# Shaping an antibody against the immunity protein Imm1

The target is Imm1, an immunity protein from Actinomycetes. The site on it is a set of beta strands and neighboring loops, with a mixture of charged, polar and hydrophobic side chains. The binder is an antibody Fv, made of paired heavy and light variable domains. Every structure and binding effect here comes from computation, and none is measured.

Target sequence: MVTFDAYFDPEHREPVALSTSAQVDELLNQMVAEAESPEVEVGLVAQLERKDDDGWSVLQFGVRAAATMCGFVGYMAKGEPSTISDNGGTSPEPVAYDYQTHEREVPTNAEITWPTVRQAVHDYVASGGARPDGVRWREVTY

Starting binder: VH: QITLKESGPTLVKPTQTLTLTCTVSGFSVKGRMINWIRQPPGKALEWLGVIRASNKKIYNAAFMSRLTITKDNSKNQVVLTMNNMDPVDTATYYCARIVQTDFGKYRFYWGQGTLVTVSS VL: DIQMTQSPSSLSASVGDRVTITCKASQDIDDELAWYQQKPGKAPKLLIYDADTLQTGVPDRFSGSGYGTDFTFTISSLQPEDIATYFCQQYYSFPFTFGQGTKLEIK

Backbone model:
Amino acid sequence: MVTFDAYFDPEHREPVALSTSAQVDELLNQMVAEAESPEVEVGLVAQLERKDDDGWSVLQFGVRAAATMCGFVGYMAKGEPSTISDNGGTSPEPVAYDYQTHEREVPTNAEITWPTVRQAVHDYVASGGARPDGVRWREVTY
Amino acid sequence: QITLKESGPTLVKPTQTLTLTCTVSGFSVKGRMINWIRQPPGKALEWLGVIRASNKKIYNAAFMSRLTITKDNSKNQVVLTMNNMDPVDTATYYCARIVQTDFGKYRFYWGQGTLVTVSS
Amino acid sequence: DIQMTQSPSSLSASVGDRVTITCKASQDIDDELAWYQQKPGKAPKLLIYDADTLQTGVPDRFSGSGYGTDFTFTISSLQPEDIATYFCQQYYSFPFTFGQGTKLEIK
């Protein structure tokens, strides 16, 4: 059983251990509940990390209460370029998400449906830290 | 071009309230994070507080009782209010934005700063 | 609060010298540390973020390293225009905190 470090709460920089589908649902439900608050006008971000003797990977993901619930997914692993979700759109206009001590700026053409984000997080945990297959990915360039 | 610019009074009397405005160009302040930082002459920088992307506010405990940060989306501005000013509050005041664009990738934006002198 | 302890507080060096400044965090901040240059009467100028990433447009004689609590800033060959105060900042947790600075002078 692979255990991941989960980061969400900016008041608690120390991670919470996560290894089960039920714990994934608990985290995702908490994110949705906070994102649906009427005062919140931005997306919220969480991050899962895996480290072991052979390498590491990181999944960063967000939720935003727009007309419909949407979000994004980012993935990084040892020796690989970082990738982000791709909705096939052309507009790179940024949208803000709130993550720990940071504003996380995400291009709008990286935003995907919440059901896709939710499944990607479950798939990441179930695979033991592999990049989820059910997402269209693109490399992030600087 | 993204810019931040601080404006407000340059002289304030002790016990008065300071109001400083950070005007943002090149992006909408709506849903964006803006920090306030100050530097007393010849001393280290001090972080005062932040309005987060989520509009939650976090203040440095040392200033918390005197400090309010608000946002005016229609003017693209973030406002610092600091009550009960004292000569020790004489400093250059900055607004700043730190934004993450990817894993381990950040952009930093600082205003030019505005000197506020507190004296009778 | 995370304290940033910077040393030395002042440093005098000759043009061409290698200059090293250190910053120690009172707790683990991963690599979320920035280095600034500040000249008298000017706003801070970012040189390095994420402990070792050089800001665009900054000369490559500037470098940084470190992870966790111990961080190092280096000027490989000091130039006359490098006279300034240098300081670190952590942006890992609120409140963000700064080192007290190192005043660098040319002999």
């Amino acid at each position: 059983m692979v255990t991941f470090d989960a980061y969400f709460d900016p008041e608690h920089r120390e991670p919470v251990a996560l290894s089960t589908s039920a714990q994934v649902d608990e985290l995702l439900n908490q994110m949705v509940a906070e994102a649906e608050s009427p005062e919140v006008e931005v997306g919220l971000v969480a991050q899962l990390e895996r480290k072991d003797d052979d390498g590491w990977s990181v999944l960063q993901f967000g939720v935003r209460a727009a007309a419909t619930m949407c979000g994004f997914v980012g993935y990084m692993a040892k020796g690989e370029p970082s990738t982000i979700s791709d909705n096939g759109g052309t507009s790179p206009e940024p949208v803000a998400y709130d993550y720990q001590t940071h504003e996380r700026e995400v291009p709008t053409n990286a935003e995907i449906t919440w059901p896709t984000v939710r499944q990607a997080v479950h798939d990441y945990v179930a695979s033991g830290g592999a990049r989820p297959d059910g997402v269209r990915w693109r490399e992030v360039t600087y | 071009q993204i810019t931040l610019k601080e404006s407000g009074p340059t002289l304030v009397k002790p016990t008065q309230t300071l109001t400083l405005t950070c005007t943002v160009s090149g992006f909408s302040v709506k849903g964006r994070m803006i920090n306030w930082i100050r530097q007393p002459p010849g001393k280290a920088l001090e972080w005062l507080g932040v309005i987060r992307a989520s509009n939650k506010k976090i203040y440095n405990a040392a200033f918390m009782s005197r400090l309010t940060i608000t946002k005016d989306n229609s003017k693209n501005q973030v406002v610092l209010t600091m009550n009960n000013m004292d000569p020790v509050d004489t400093a250059t005041y900055y607004c700043a934005r730190i934004v993450q664009t990817d894993f381990g990738k950040y952009r930093f934006y600082w205003g030019q700063g505005t000197l506020v002198t507190v004296s009778s | 609060d995370i304290q940033m302890t910077q040393s030395p507080s002042s440093l005098s060096a000759s043009v061409g010298d290698r200059v090293t400044i250190t910053c120690k965090a009172s707790q683990d901040i991963d690599d979320e540390l920035a280095w600034y240059q500040q000249k008298p009467g000017k706003a801070p100028k970012l040189l390095i973020y994420d402990a070792d990433t050089l800001q665009t447009g900054v000369p490559d004689r500037f470098s940084g390293s470190g992870y966790g609590t111990d961080f190092t800033f280096t000027i490989s060959s000091l130039q006359p225009e490098d006279i300034a105060t240098y300081f670190c900042q952590q942006y890992y947790s609120f409140p963000f905190t700064f080192g007290q600075g190192t005043k660098l002078e040319i002999k």

Binder residues carry H: for the heavy chain or L: for the light chain, and residues without a prefix belong to Imm1. Numbering runs sequentially along each chain rather than following an antibody scheme. Each step modifies the baseline, the best design so far, and is compared with it.

## Step 1: Heavy CDR2 and CDR3

The predicted effect of H:S54F/H:D102A/H:Y106F is strongly unfavorable for binding. Each change removes a hydrogen-bonding group: H:S54 bonds to D98, H:Y106 to H102, and H:D102 to S82 and Y142. The aspartate also forms a salt bridge with R104.

The new phenylalanines find little to touch, and H:A102 offers only a backbone hydrogen bond to E105. Losing the aspartate's polar network is a plausible cause, though its share cannot be separated. The starting design remains the baseline.

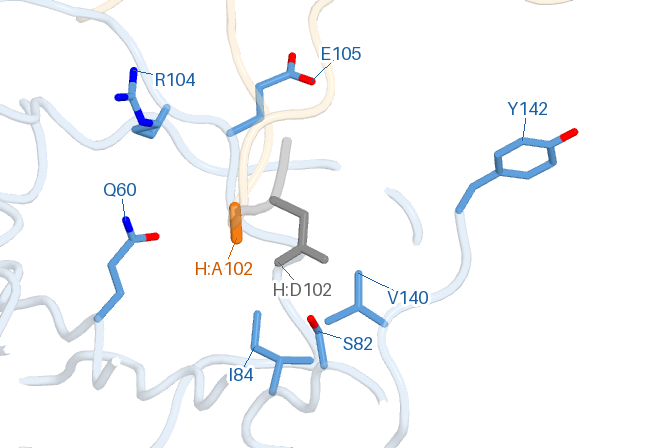
H:D102A, with the old side chain in gray, the new one in orange, and target residues including S82, R104, E105 and Y142 in blue. Only one of the repeated predictions is pictured each time, with dashes for its possible hydrogen bonds; the description keeps to bonds found in a majority of the models.

## Step 2: Threonine in heavy CDR2

With H:N55T, the modelled complex stays about as stable as before. The asparagine only grazes E39 and E41, and threonine similarly grazes E39. Nearby, H:S54 loses its hydrogen bond to D98, while H:M33 gains packing against E103. This peripheral position seems to accept either small polar residue, and the change is not kept.

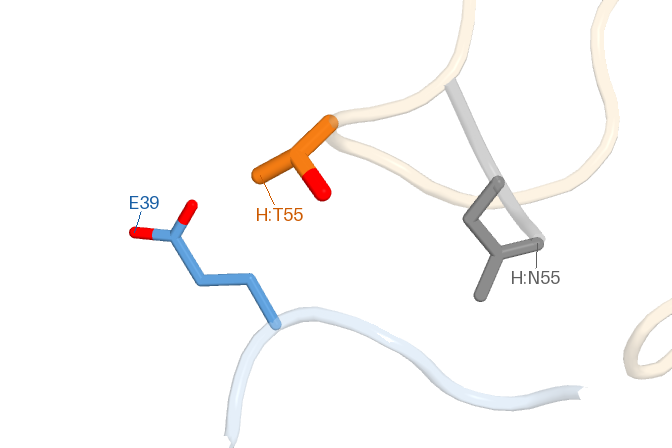
H:N55T beside target E39, with the old binder overlaid on the new pose.

## Step 3: Leucine in heavy CDR3

H:F103L is predicted to make a tighter binder than the baseline. Phenylalanine lies against a patch formed by V58, Q60, G74, Y75, M76 and S82. Leucine keeps most of this packing but lets go of V58 and S82.

Around it, H:Q100 gains a hydrogen bond to Q60, and H:I98 pairs its backbone with that of E103. The smaller hydrophobe may let the loop settle better, outweighing losses that include the salt bridge from H:D102 to R104. H:F103L enters the baseline.

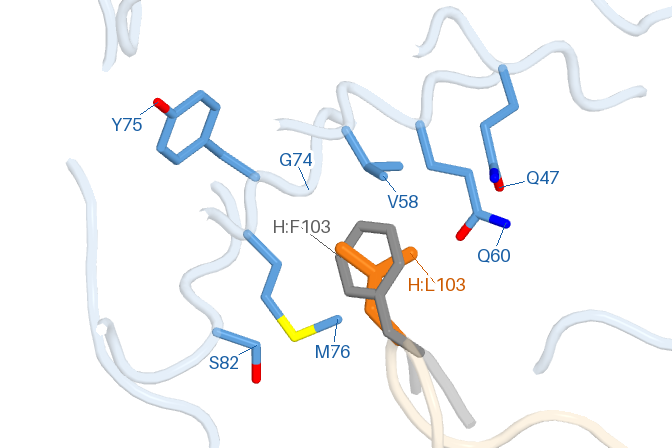
H:F103L among target residues including V58, Q60, Y75 and M76.

## Step 4: Alanine in heavy CDR2

Carrying H:S54A, the antibody is expected to bind about as readily as before. Removing the hydroxyl ends the hydrogen bond to D98, and alanine finds no lasting partner. That bond may be worth little, as exposed hydrogen bonds often are, or gains such as H:R32 bonding to the P94 backbone may offset it. The baseline keeps serine.

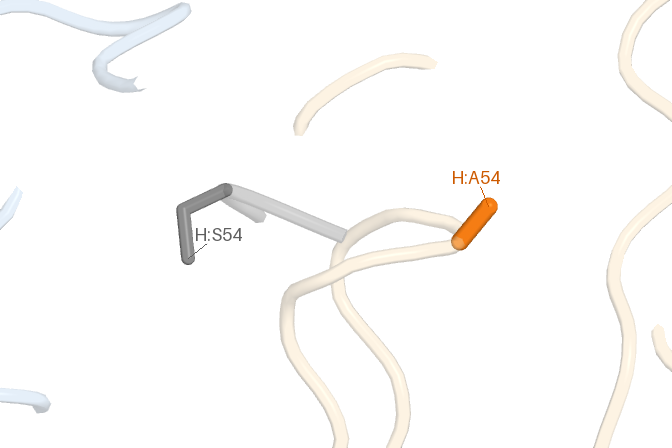
H:S54A, with the old binder overlaid on the new pose and no target residue near enough to draw.

## Step 5: Heavy CDR1 and CDR2, light CDR2

Variant H:G31N/H:A53Y/L:Q55E is predicted to enhance affinity. Where glycine only skims the target, H:N31 hydrogen-bonds to E41 and rests against V42. H:Y53 keeps alanine's contacts with V42 and D98 and extends to V40.

Light position 55 has no stable contact before or after. The gain therefore probably comes from the larger heavy-chain residues engaging the target loop around E41, although neither is tested alone. All three changes carry forward.

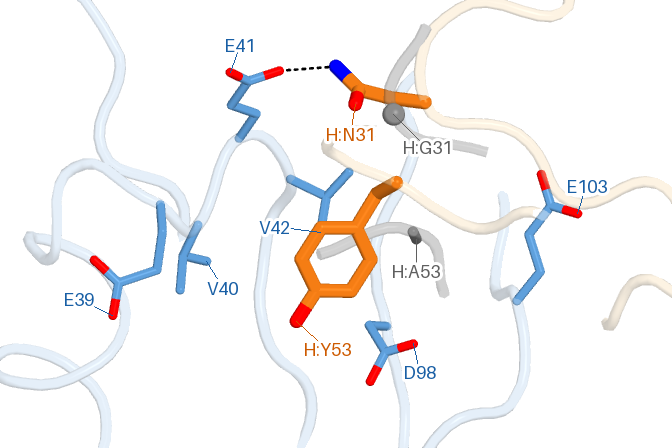
H:A53Y and H:G31N beside target residues including V40, E41, V42 and D98.

## Step 6: Four heavy-chain positions

Taken as a set, H:S54A/H:L103I/H:Y106K/H:R107E appears to favor binding in the prediction. H:A54 trades serine's hydrogen bond, now to the E39 backbone, for packing against E41. H:I103 covers the same residues as leucine does in the baseline: V58, Q60, G74, Y75 and M76. Neither H:K106 nor H:E107 holds on to the target, and H:R32 loses its salt bridge to E103.

These contacts do not explain the gain. Isoleucine's branching or the altered charges could influence the loop's shape. All four changes join the baseline.

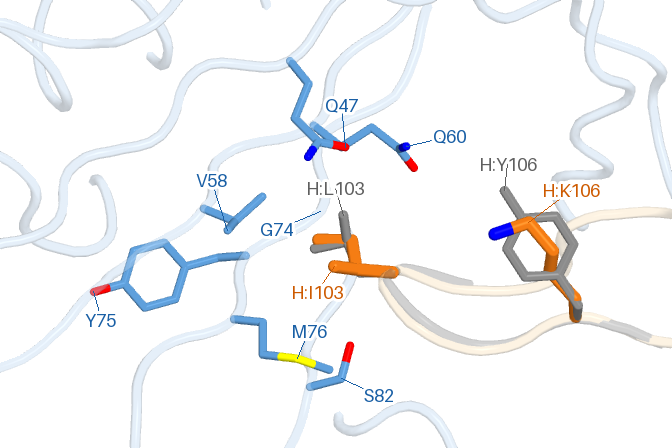
H:L103I and H:Y106K, with target residues including V58, Q60, Y75 and M76.

## Step 7: A serine and three starting residues

For H:Y53S/H:I103F/H:K106Y/L:E55Q, the computed effect on binding is strongly unfavorable. H:S53 gives up tyrosine's packing against V42 and D98 and bonds to E41, while H:N31 loses its own bond to that glutamate. H:F103 touches the same patch as isoleucine, H:Y106 only brushes H102, and L:Q55 stays out of contact.

Losing the ring at heavy position 53 and restoring the phenylalanine that leucine outperforms in step 3 may both contribute. The baseline stands.

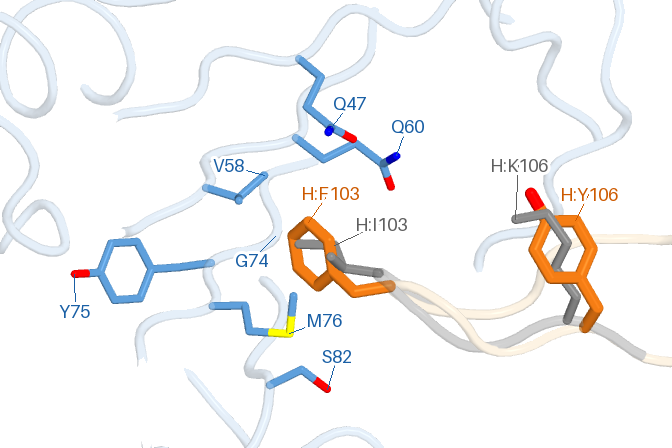
H:I103F and H:K106Y, with target residues including V58, Q60, G74 and M76.

## Step 8: One change in each heavy CDR

Owing to H:M33G/H:Y53N/H:D102Y, the complex is predicted to weaken sharply. The variant cannot be placed reliably on the target, so only the old contacts offer clues. Glycine removes the methionine side chain that lies against E103, and asparagine has less surface for V42 and D98. Tyrosine replaces the compact carboxylate that bonds to S82 and Y142. Any of these could matter, and none is kept.

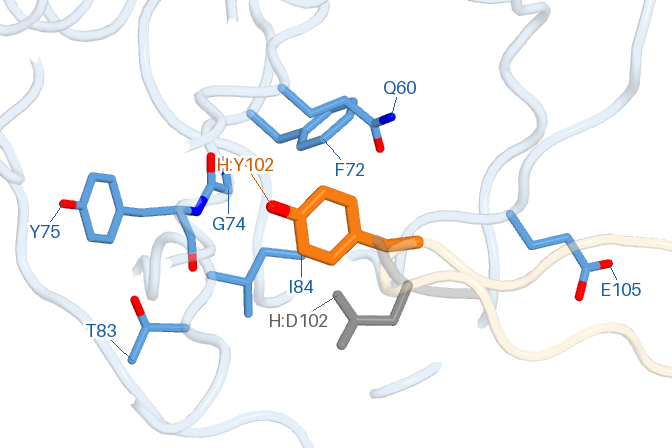
H:D102Y with target residues including Q60, F72, Y75 and I84.

## Step 9: Arginine, threonine and methionine

H:Y53R/H:D102T/L:F94M is expected to make a much looser binder. Again the binding geometry is uncertain. In the baseline, L:F94 hardly reaches T101, so suspicion falls on the heavy chain. Flexible arginine may not reproduce tyrosine's packing against V42, even with acidic D98 nearby, and threonine may not bridge S82 and Y142 as aspartate does. The baseline is unchanged.

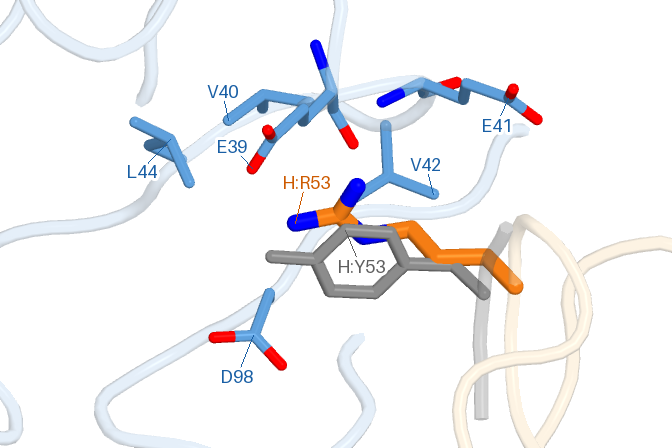
H:Y53R overlaid on the baseline pose, near target residues including E39, E41, V42 and D98.

## Step 10: Two lysines and a leucine

With H:R32K/H:R97K/L:F94L, the antibody is predicted to bind less readily. H:K97 preserves the salt bridges to E103 and E105, and L:L94 gives up only a glancing contact with T101.

More happens at heavy position 32. Arginine bonds to the P94 backbone, lies against A96 and E103, and forms a salt bridge with E105, whereas lysine merely rests against P94 and E105. This suggests that arginine's broad guanidinium group supplies something beyond charge. The changes are dropped.

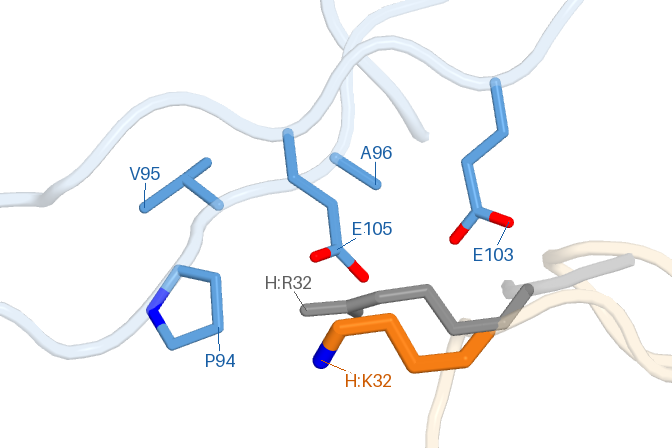
H:R32K beside target P94, V95, A96, E103 and E105.

## Step 11: Three rings in the heavy chain

Variant H:R32Y/H:K56H/H:V99Y is computed to lower affinity greatly, and it yields no trustworthy bound structure. Tyrosine cannot replace the salt bridge from H:R32 to E105, and it may be too bulky where H:V99 fits against E103 and E105. H:K56 only skims E39, making its replacement a less likely cause. The baseline holds.

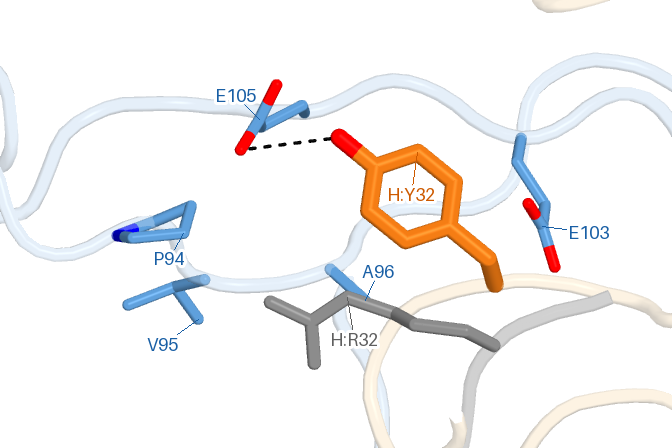
H:R32Y with target residues including P94, A96, E103 and E105.

## Step 12: Two basic residues and a phenylalanine

Taken together, H:N31R/H:M33K/H:D102F appears to strongly disfavor binding in the model. Positive charges might seem suited to the first two positions, which contact E41 and E103 respectively. Phenylalanine, however, cannot make the aspartate's hydrogen bonds to S82 and Y142. With no dependable placement for the variant, the cause remains open, and the changes are discarded.

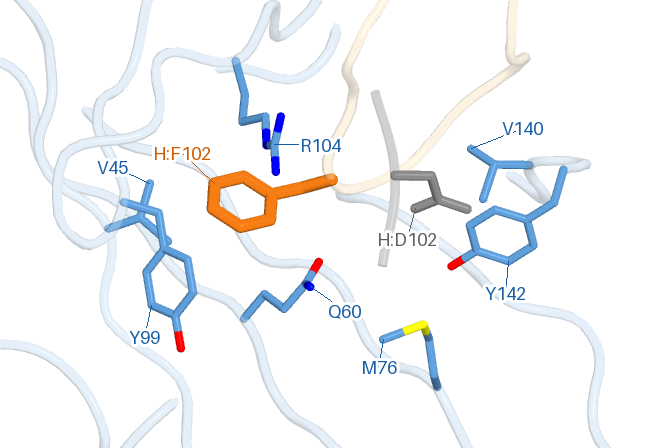
H:D102F with target residues including M76, R104, V140 and Y142.

## Step 13: Both CDR3 loops

The predicted effect of H:Q100E/H:I103E/H:K105V/L:F94M is strongly unfavorable for binding. H:E103 loses isoleucine's hold on the patch around V58 and M76, plausibly because burying a carboxylate there is costly. H:E100 keeps the backbone pairing with E103 and E105 but loses glutamine's bond to Q60, and H:V105 no longer reaches Y142.

The binder also shifts on the target. New contacts, including L:M94 against T101, apparently fail to compensate, and the baseline stays.

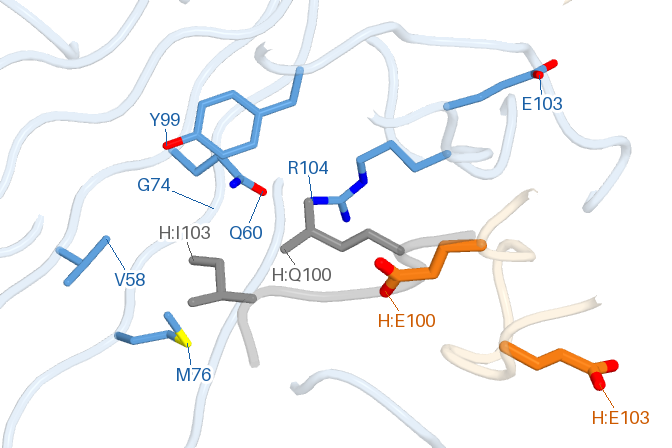
H:Q100E and H:I103E with target residues including V58, Q60, M76 and R104.

## Step 14: Heavy CDR1 and CDR3

Owing to H:N31G/H:R32K/H:I103F/H:K105E, the modelled complex weakens greatly. Its arrangement is too uncertain to assign new contacts. Glycine removes the side chain that bonds to E41, and glutamate reverses the charge beside Y142. The other changes repeat the lysine of step 10 and the phenylalanine of step 7, so several costs may be adding up. Nothing carries forward.

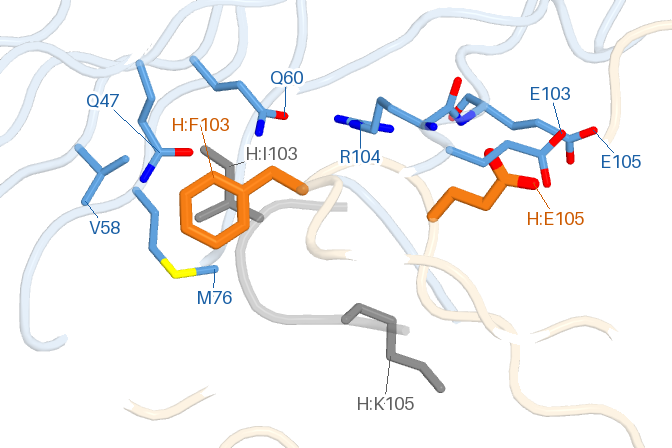
H:I103F and H:K105E overlaid on the baseline pose, with target residues including V58, Q60, M76 and R104.

## Step 15: Two changes on each chain

H:N31Q/H:I98V/L:Y91F/L:Y92E is predicted to make a looser binder. The heavy-chain replacements stay engaged: H:Q31 touches V42 and bonds to the E41 backbone, while H:V98 gains packing against H102 and backbone pairing with E103.

The light chain loses the backbone hydrogen bonds from L:Y91 to H102 and from L:Y92 to R13, along with packing against R13. The tyrosines may help position that loop, though H:R32 also loses its contacts with P94 and A96. The baseline is retained.

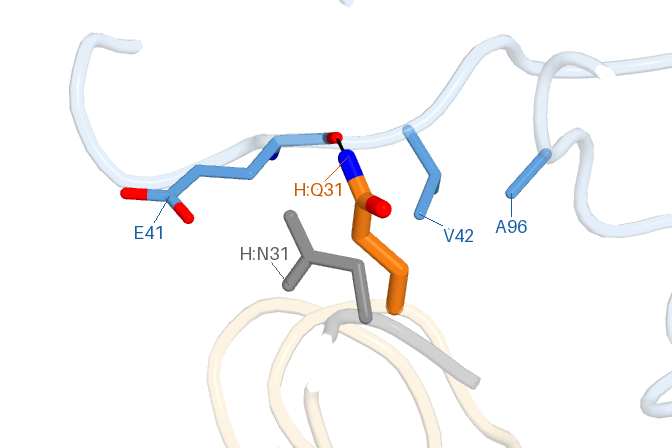
H:N31Q beside target E41, V42 and A96.

## Step 16: Asparagine, tyrosine and glutamate

Carrying H:R32N/H:V99Y/H:Q100E, the antibody is expected to bind far less readily. No reliable binding mode emerges. All three baseline residues contact the strand bearing E103 and E105, so removing a positive charge and adding a negative one may be costly there. Tyrosine may also crowd the space that valine fills. The changes are not adopted.

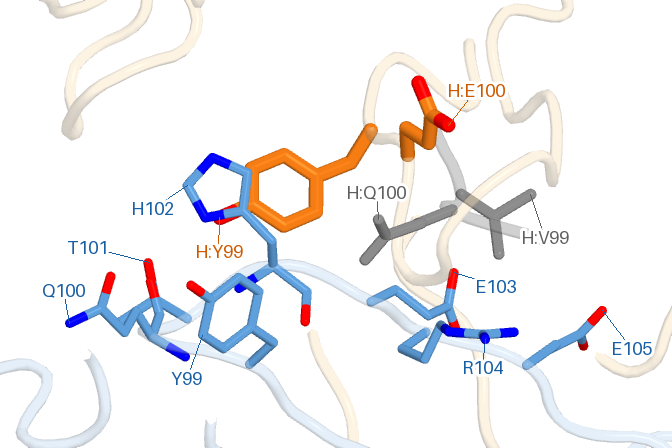
H:Q100E and H:V99Y overlaid on the baseline pose, along target residues Y99 through E105.

## What Imm1 wants from a binder

The best design is the one from step 6, which carries H:G31N/H:A53Y/H:S54A/H:F103I/H:Y106K/H:R107E/L:Q55E. It is predicted to bind far better than the starting antibody, and its interface is modelled with confidence.

Final binder: VH: QITLKESGPTLVKPTQTLTLTCTVSGFSVKNRMINWIRQPPGKALEWLGVIRYANKKIYNAAFMSRLTITKDNSKNQVVLTMNNMDPVDTATYYCARIVQTDIGKKEFYWGQGTLVTVSS VL: DIQMTQSPSSLSASVGDRVTITCKASQDIDDELAWYQQKPGKAPKLLIYDADTLETGVPDRFSGSGYGTDFTFTISSLQPEDIATYFCQQYYSFPFTFGQGTKLEIK

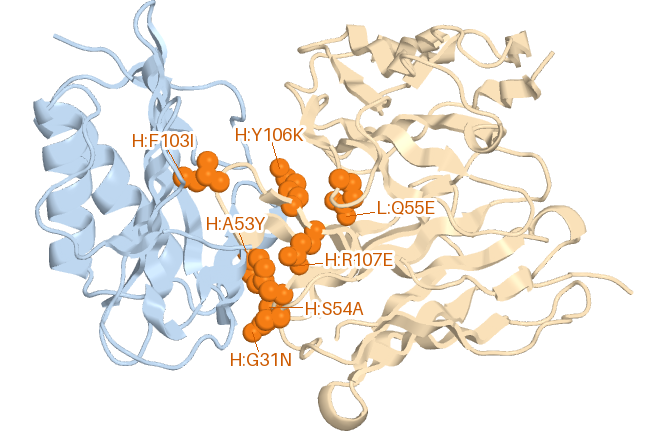
The whole final complex, with Imm1 in pale blue, the binder in pale orange, and side chains that differ from the start as orange spheres.

The predictions favor a heavy CDR3 that pairs with the target strand at E103 and E105 through the backbone of H:Q100, whose neutral amide reaches Q60. Compact H:V99 sits alongside, while H:R32 and H:R97 complement the strand's negative charge. Arginine looks preferable at heavy position 32, whereas lysine preserves the salt bridges at 97.

The patch around V58 and M76 favors an aliphatic residue at heavy position 103. Leucine outperforms phenylalanine in isolation, and isoleucine serves in the best design. Next door, H:D102 bonds to S82 and Y142, and every variant replacing it fares far worse, though always alongside other changes. H:N31 and H:Y53 supply an amide and an aromatic ring for the loop around E41 and V42, and H:R52 pairs with D98. On the light chain, L:E32, L:Y91 and L:Y92 hold R13 and H102.

Heavy positions 54 and 55 tolerate the small substitutions tried. With the caution that the evidence comes mostly from combined changes, the predictions argue against acidic residues at heavy positions 100 and 103, a bulky ring at 99, and giving up H:R32, H:Y53 or H:D102.